# Side-chain swaps in a minibinder against a bacterial Uma2 family endonuclease

The target is a Uma2 family endonuclease from bacteria.

Target sequence: MTATTQLAPQPEVAPRAFGLPFTLIDPEKQLEWVNGHAEVKEMAGARHSRIGVKLSARLDTFVEEHHLGAVYGPDATFTIGPRERIPDVSFVTAARIPPEGDPIGPWKIAPDLAVEIVSPNDLIEEVETKIREYFAAGVQQVWLVSPQLQTVSIYDALTKVTILQAGDELTSPALLPGFRCPVAALFQPIARN

Starting binder sequence: MSKGYVFPDPGFKEVLEKVEKEFPEIDFSEIILFKSEKNPNLYAIYSIKNKTLFIGSLEEDESAYEEAFKVLNQLEEVLVELGAKEVYILF

This is the structural model for those sequences.
Amino acid sequence: MTATTQLAPQPEVAPRAFGLPFTLIDPEKQLEWVNGHAEVKEMAGARHSRIGVKLSARLDTFVEEHHLGAVYGPDATFTIGPRERIPDVSFVTAARIPPEGDPIGPWKIAPDLAVEIVSPNDLIEEVETKIREYFAAGVQQVWLVSPQLQTVSIYDALTKVTILQAGDELTSPALLPGFRCPVAALFQPIARN
Amino acid sequence: MSKGYVFPDPGFKEVLEKVEKEFPEIDFSEIILFKSEKNPNLYAIYSIKNKTLFIGSLEEDESAYEEAFKVLNQLEEVLVELGAKEVYILF
């Protein structure tokens, strides 16, 4: 706080649901492997899933048209250091796809882009761990999509984040040259009447 | 120094000087300081004109990123309300 600050607000951050020290196991959760041990991945809710579908469809259409690589949904497993992870959406550049195509089983590499759609119930420490592991494994960009805040946060590195809000366009010039998606489009309510 | 700020903690001055050197394009004529009692080694400085937050630590520590990420998460709603565009985490 400075005596001459034009704005010096107390940080009034609405409590995100920091999880309990122990995560309750829901039998509908998917599993992720950590050092040869299974960890439970929380099942996505309907809104979370619909946002993922909207983003995946836009990415896939663009990537296919421009021959940039391959986009995957929430069931593609990737090797991320000592574990396997299943990003909500992922992208692998064409240069890293062998001539015979993508594997029938899990990818043995990390994706170039990993997207995570977060919920209020996610443990912040687990989200942080994912981002750190993605970058350590060579992922070039991580997108955190927040349905609650209607934002997309683009991590170009652990230490550099760009925050996109409803009035902004989501772009990724280095990975997806020419791709544009209005952030608001990901969060559009279901059309009625 | 030249900005006329009175800092409540000398670490803010040191972090601001580091940030000004690394980001000479950023306008620090109007700033907001954020300080959490839980994270005494972290300092957060927001440039109003550039809509950019800097979270810095004066000590290099393997846990500094985890603590900075927690500060970022705690500030998310405030940053959205301020129209923030970018965040940099400095060690």
């Amino acid at each position: 706080m400075t005596a001459t600050t034009q704005l010096a607000p107390q940080p009034e951050v609405a409590p995100r649901a920091f999880g309990l020290p122990f995560t309750l196991i829901d039998p509908e959760k998917q599993l992720e492997w950590v050092n040869g041990h299974a960890e439970v991945k929380e099942m996505a809710g309907a809104r979370h899933s619909r946002i993922g579908v909207k983003l995946s469809a836009r990415l896939d259409t663009f990537v296919e048209e421009h021959h940039l690589g391959a986009v995957y949904g929430p069931d593609a497993t990737f090797t991320i250091g000592p574990r396997e992870r299943i990003p909500d959406v992922s992208f692998v550049t064409a240069a890293r796809i062998p001539p015979e195509g993508d594997p029938i089983g899990p990818w043995k590499i990390a994706p170039d882009l990993a997207v995570e759609i977060v919920s209020p119930n996610d443990l912040i420490e687990e989200v942080e761990t994912k981002i750190r592991e993605y970058f350590a494994a060579g992922v070039q960009q991580v997108w955190l999509v927040s349905p609650q805040l209607q934002t997309v946060s683009i991590y170009d590195a652990l230490t550099k984040v760009t925050i996109l809000q409803a009035g902004d366009e989501l772009t990724s010039p280095a990975l997806l040259p020419g791709f544009r998606c209005p952030v608001a489009a990901l969060f559009q309510p279901i059309a009625r009447n | 120094m030249s900005k006329g700020y009175v800092f409540p903690d000398p670490g803010f001055k040191e972090v601001l000087e580091k940030v000004e050197k690394e980001f000479p394009e950023i306008d620090f004529s109007e700033i907001i300081l954020f300080k959490s009692e839980k994270n005494p080694n972290l300092y957060a400085i927001y440039s109003i004109k550039n809509k950019t937050l800097f979270i810095g630590s004066l000590e290099e520590d393997e846990s500094a990123y985890e603590e900075a990420f927690k500060v970022l998460n705690q500030l998310e709603e405030v940053l959205v309300e301020l129209g923030a565009k970018e965040v940099y985490i400095l060690f």

Every structure and binding outcome here is a computed prediction, and none comes from an experiment.

## E to S at position 66

What happens when E66, in the binder's second helix, shrinks to S?

The variant ranks better and becomes the incumbent, the design on which further swaps are made. E66 only grazes target E125 and E128, whereas S66 hydrogen-bonds to E128, and the pose shifts. A small hydroxyl group probably suits this acidic patch better than another negative charge.

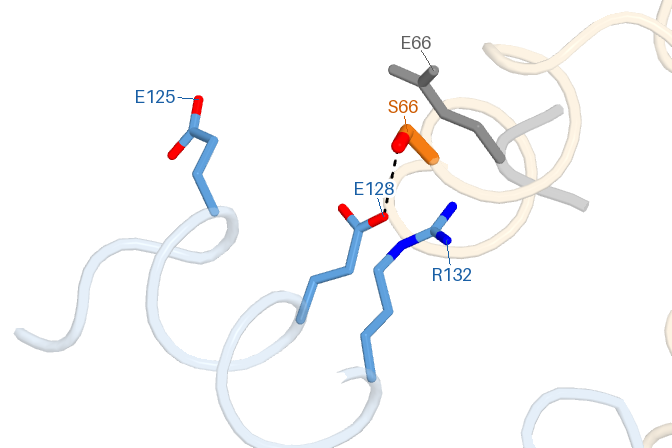
E to S at position 66, with the old side chain in gray, the new one in orange, and target E125, E128 and R132 in blue. Here and below, any dashes link polar atoms that lie close in one sampled model; the discussion ignores those that don't recur across predictions.

## F to I at position 69

Can I stand in for F one turn further along the helix?

This variant ranks far worse, so F69 stays. Its ring lies against target I124, V127, E128, I131 and Y155, and with I69 no reliable pose emerges. Both side chains are nonpolar, which suggests that this patch needs the ring's size or flat shape as well.

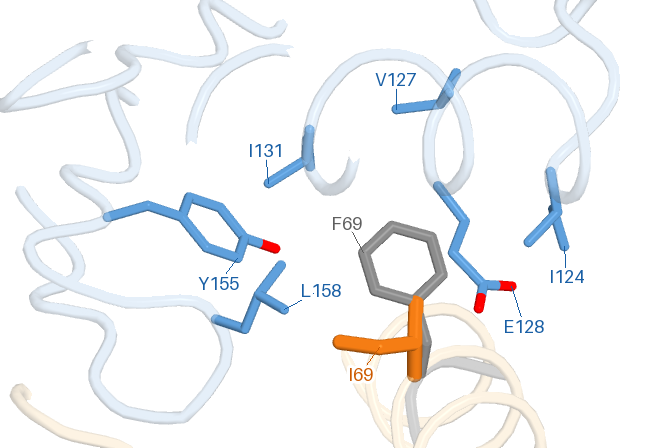
F to I at position 69, overlaid on the earlier pose, with target I124, V127, E128, I131 and Y155.

## S to I at position 2

Does a nonpolar side chain near the binder's N-terminus make a difference?

The swap ranks better, and I2 joins S66 in the incumbent. Neither S2 nor I2 keeps a contact with the target. The pose shifts, however: binder F12 now meets target F18, binder K35 meets target L24, and binder S36 hydrogen-bonds to target E28. The benefit appears to be indirect.

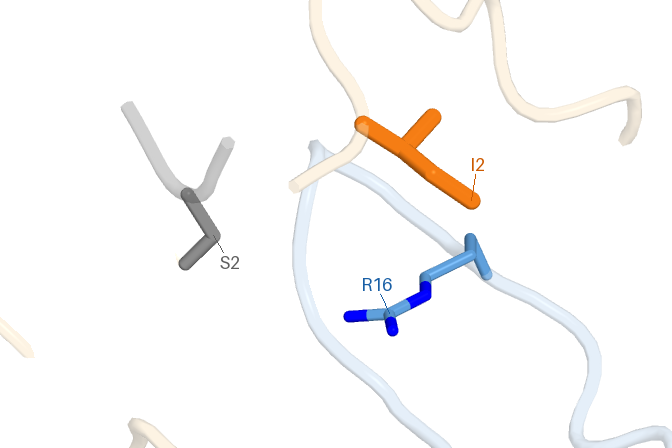
S to I at position 2 near target R16, with the old binder overlaid on the new pose.

## F to V at position 34 and E to D at position 81

How does the binder fare with shorter side chains in its first strand and second helix?

It ranks about level with the incumbent, and neither swap is kept. Binder F34 rests on target I25 and binder E81 brushes target T4, while their replacements make no lasting contact. Binder F7 and F12 also lose target F18. These contacts seem to contribute little.

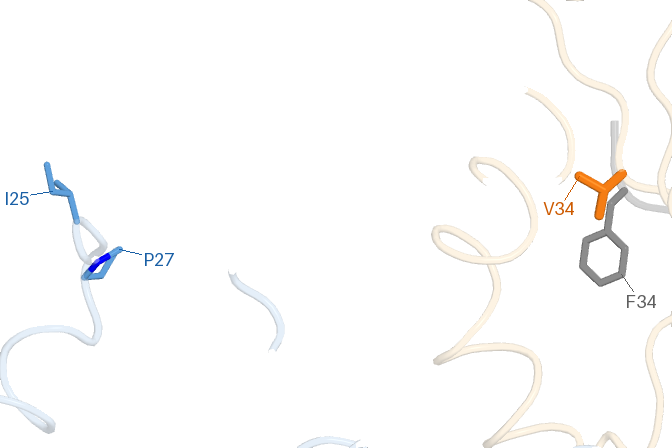
F to V at position 34, with target I25 and P27.

## V to D at position 6

What does a negative charge do in the binder's N-terminal loop?

The ranking is essentially unchanged, and the incumbent keeps V6. Neither side chain engages the target steadily. The pose moves, taking binder F7 off target A17 and F18 and binder F12 off F18, at no apparent cost.

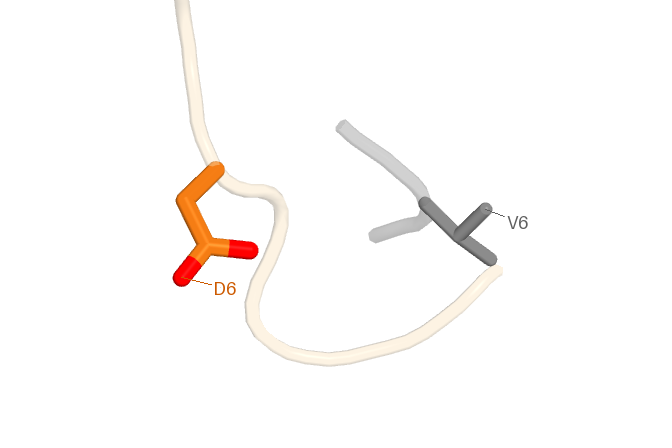
V to D at position 6, with the old binder overlaid on the new pose and no target residue close enough to draw.

## Y to F at position 5

Does removing the hydroxyl from binder Y5 matter?

The variant ranks about the same and is set aside. Y5 leans on target R16, whereas F5 only skims target F22. Packing by binder F7 and K35 also disappears, again suggesting that contacts with the target's N-terminal stretch are dispensable.

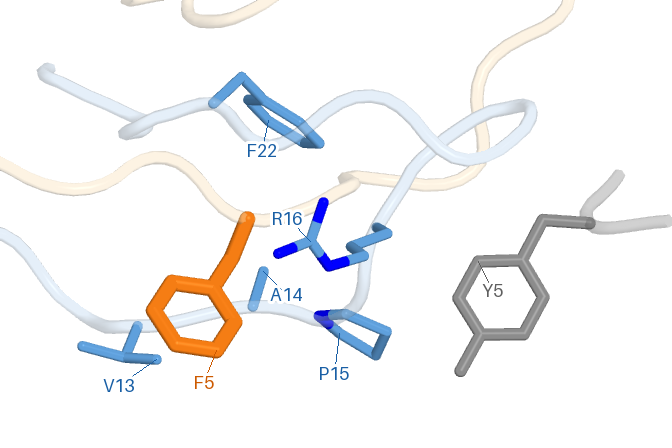
Y to F at position 5, with the old binder overlaid on the new pose near target V13, A14, P15, R16 and F22.

## E to L at position 77

What follows when the second helix trades acidic E77 for L?

The two designs rank roughly alike, so E77 remains. Both side chains touch target L149, and L77 also reaches target V34. Elsewhere, binder I31 and S36 lose hydrogen bonds to target P21 and E28. The gain and losses may cancel, or each may matter little.

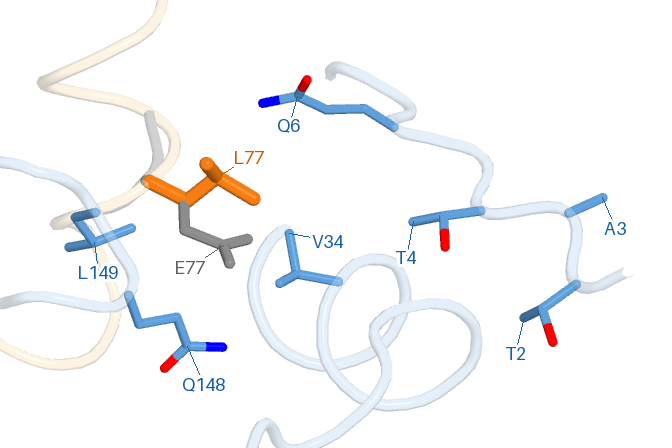
E to L at position 77, with target residues including V34, Q148 and L149.

## I to G at position 89

What if I89, in the binder's fourth strand, loses its side chain?

The result ranks far worse, and the incumbent stands. I89 both packs against target T159 and shares a backbone hydrogen bond with it. G89 keeps only the bond, and the pose shifts. The lost packing probably matters, and flexible G may also loosen the strand.

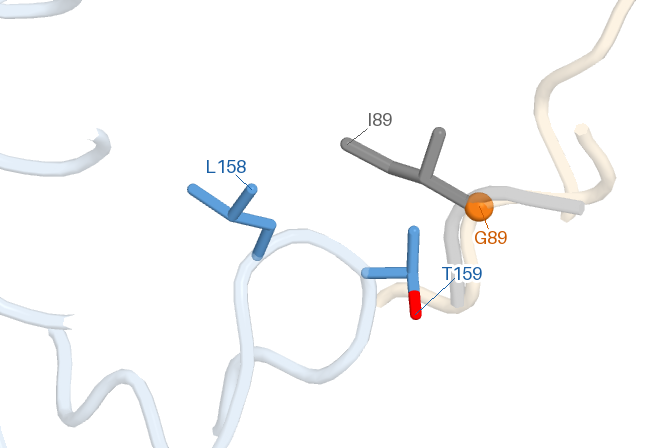
I to G at position 89, with target L158 and T159.

## Y to R at position 65 and F to I at position 91

How does replacing these two aromatic binder residues turn out?

Together the swaps rank far worse, and both are dropped. Binder Y65 lies against target E128, R132 and L158 and hydrogen-bonds to the L158 backbone. R65 loses that bond and only grazes target E128, L158 and T159, while binder I91 retains little of F91's packing against T159. The pose also shifts. Losing Y65's broad contact is a plausible cause, but the two effects cannot be separated.

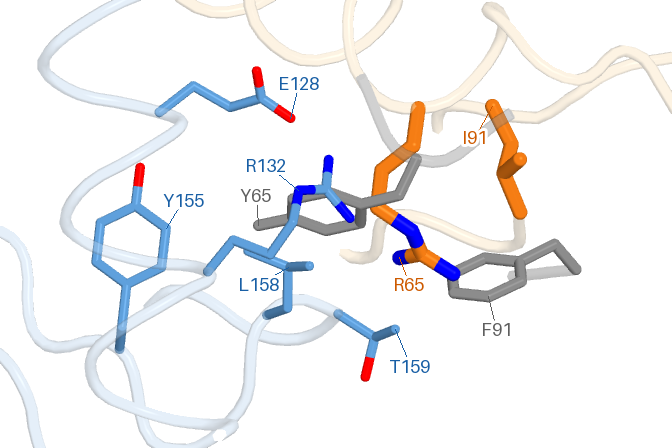
Y to R at position 65 and F to I at position 91, with target E128, R132, Y155, L158 and T159.

## V to G at position 78

What is the effect of placing G within the second helix?

It ranks worse, leaving V78 in place. Binder V78 touches target Q30, whereas G78 has no stable partner. The shifted pose gains a salt bridge from binder K70 to target E125, but lost packing or the poor helix-forming tendency of G may outweigh it.

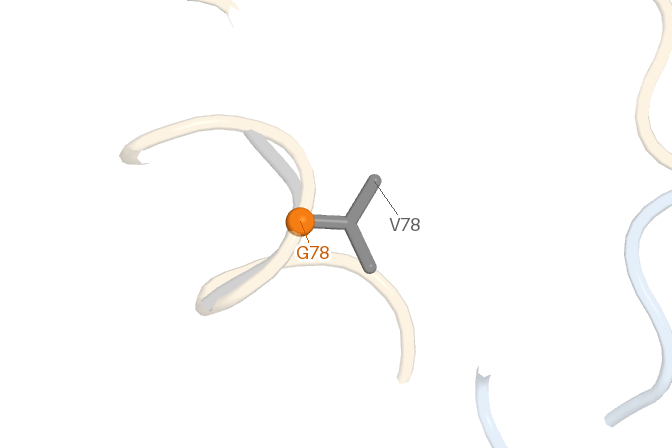
V to G at position 78, with the old binder overlaid on the new pose and no target residue near enough to show.

## A to I at position 84

How does a bulkier side chain fare in the loop before the fourth strand?

This variant ranks worse, and A84 is retained. Binder A84 scarcely reaches target I163 and Q165, while I84 packs against I163 and makes a backbone hydrogen bond to Q165. These added contacts do not explain the result. The branched side chain may strain the loop, which would fit the accompanying shift in pose.

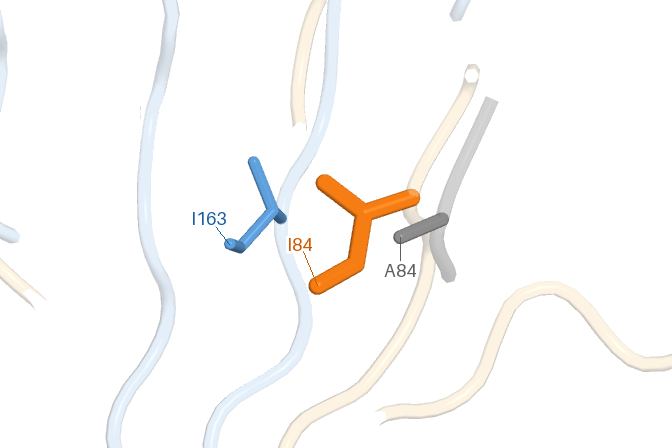
A to I at position 84, with target I163.

## I to R at position 89

Can a long, charged side chain take over from binder I89?

With R89 the design ranks far worse and is discarded. It has no dependable pose, whereas I89 sits against target T159 with their backbones bonded. Since G also fares badly here, the position seems to need a nonpolar, strand-favoring side chain.

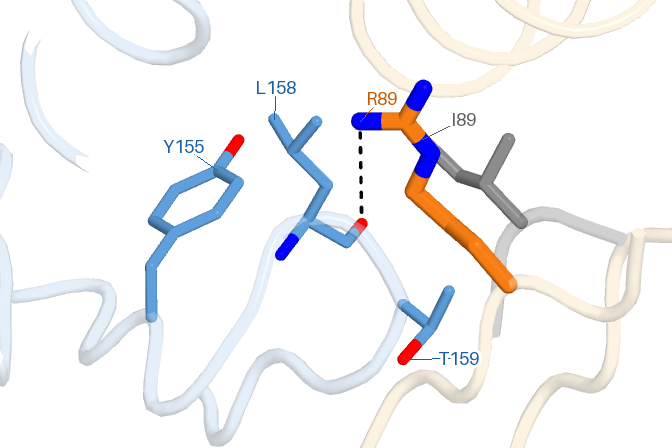
I to R at position 89, with target Y155, L158 and T159.

## Y to V at position 65 and V to F at position 87

What happens when the second helix loses a ring and the fourth strand gains one?

The pair ranks far worse, so the incumbent is unchanged. Binder Y65 and V87 ordinarily hydrogen-bond to the backbone of target L158 and V161, respectively, but this variant cannot be placed with confidence. V65 lacks the reach and hydroxyl of Y, and F87 may crowd the paired strands. Either swap could be responsible.

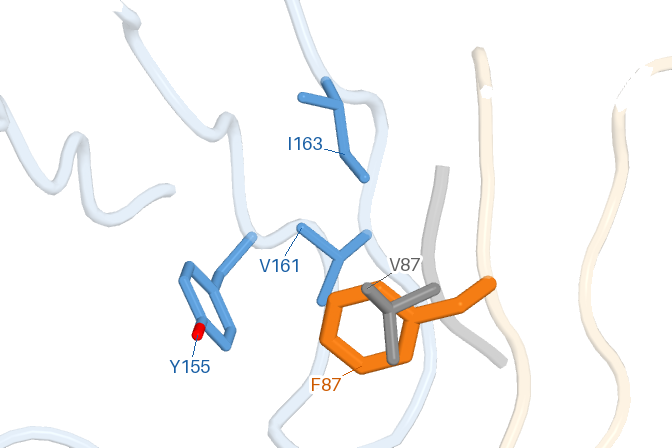
V to F at position 87, with target Y155, V161 and I163.

## F to K at position 69 and G to F at position 83

How do a positive charge in the helix and a ring in the following loop combine?

They rank far worse, and neither is carried forward. In the incumbent, binder F69 covers target I124, E128, I131 and Y155, and binder G83 lightly touches target Q165. The variant yields no trustworthy pose. K probably suits this largely nonpolar patch poorly despite E128, though F83 could also distort the loop.

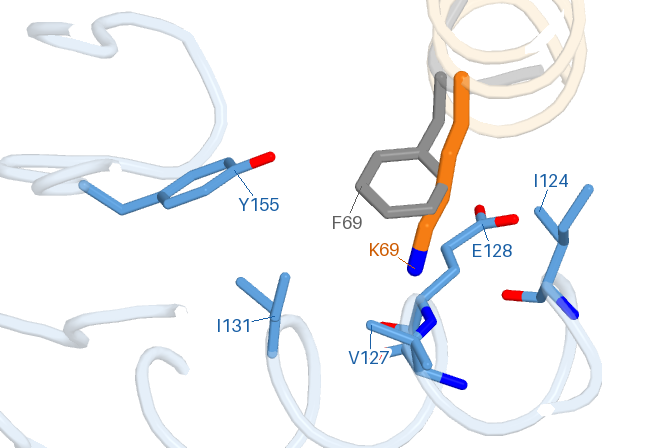
F to K at position 69, overlaid on the earlier pose, with target I124, V127, E128, I131 and Y155.

## V to D at position 6 and E to L at position 76

What happens when D6 returns alongside a nonpolar swap in the second helix?

The combination ranks better and becomes the incumbent. Binder D6 still has no steady target contact, and binder L76 rests on target L149, as E76 does. The pose shifts, with binder F7 and F12 again leaving target F18. Because D6 alone makes little difference, L76 is the likelier source of the gain, perhaps because it gives L149 a nonpolar partner. A joint effect remains possible.

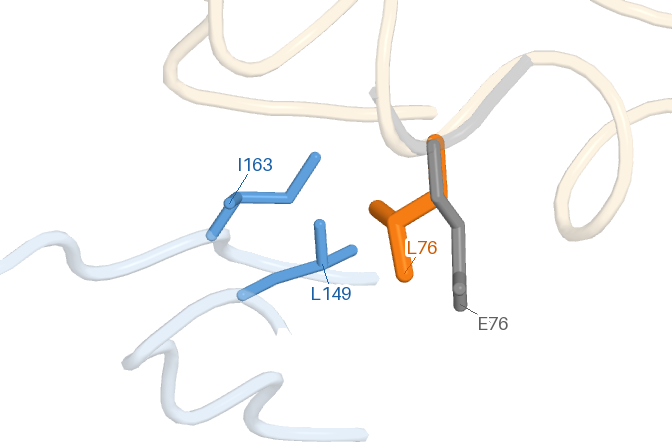
E to L at position 76, with the old binder overlaid on the new pose beside target L149 and I163.

## The resulting design

The best design overall carries I2, D6, S66 and L76. It ranks far better than the start, and its interface is predicted with confidence.

Final binder sequence: MIKGYDFPDPGFKEVLEKVEKEFPEIDFSEIILFKSEKNPNLYAIYSIKNKTLFIGSLEEDESAYSEAFKVLNQLLEVLVELGAKEVYILF

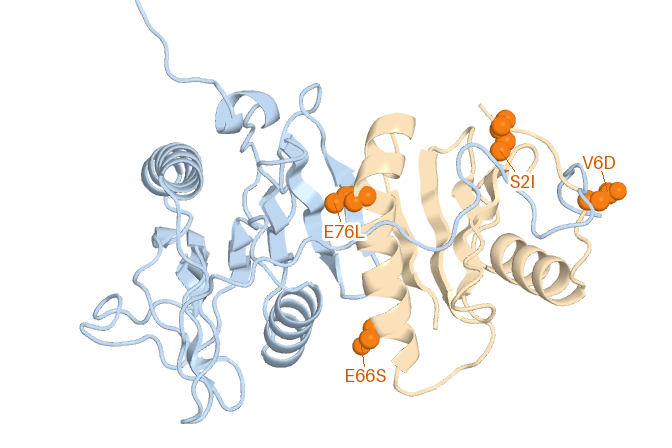
The whole final complex, with the target in pale blue, the binder in pale orange and side chains that differ from the start as orange spheres.

## What this target wants from a binder

The predictions favor an interface carried by the binder's second helix and fourth strand. On the helix, they favor aromatic F69 against target I124, V127, I131 and Y155, and small, polar S66 beside target E128. They probably also favor Y65 reaching target L158 and nonpolar L76 against target L149, although neither position is swapped alone. Binder K70 adds a modelled salt bridge to target E125.

In and just before the strand, binder K85, V87 and I89 pair backbones with target I163, V161 and T159, respectively, and position 89 does best with a branched, nonpolar side chain.

The predictions disfavor I at binder position 69, G or R at 89, G at 78 and I at 84. Extra contacts alone are a poor guide to predicted binding, and several with the target's N-terminal stretch can be lost without evident cost.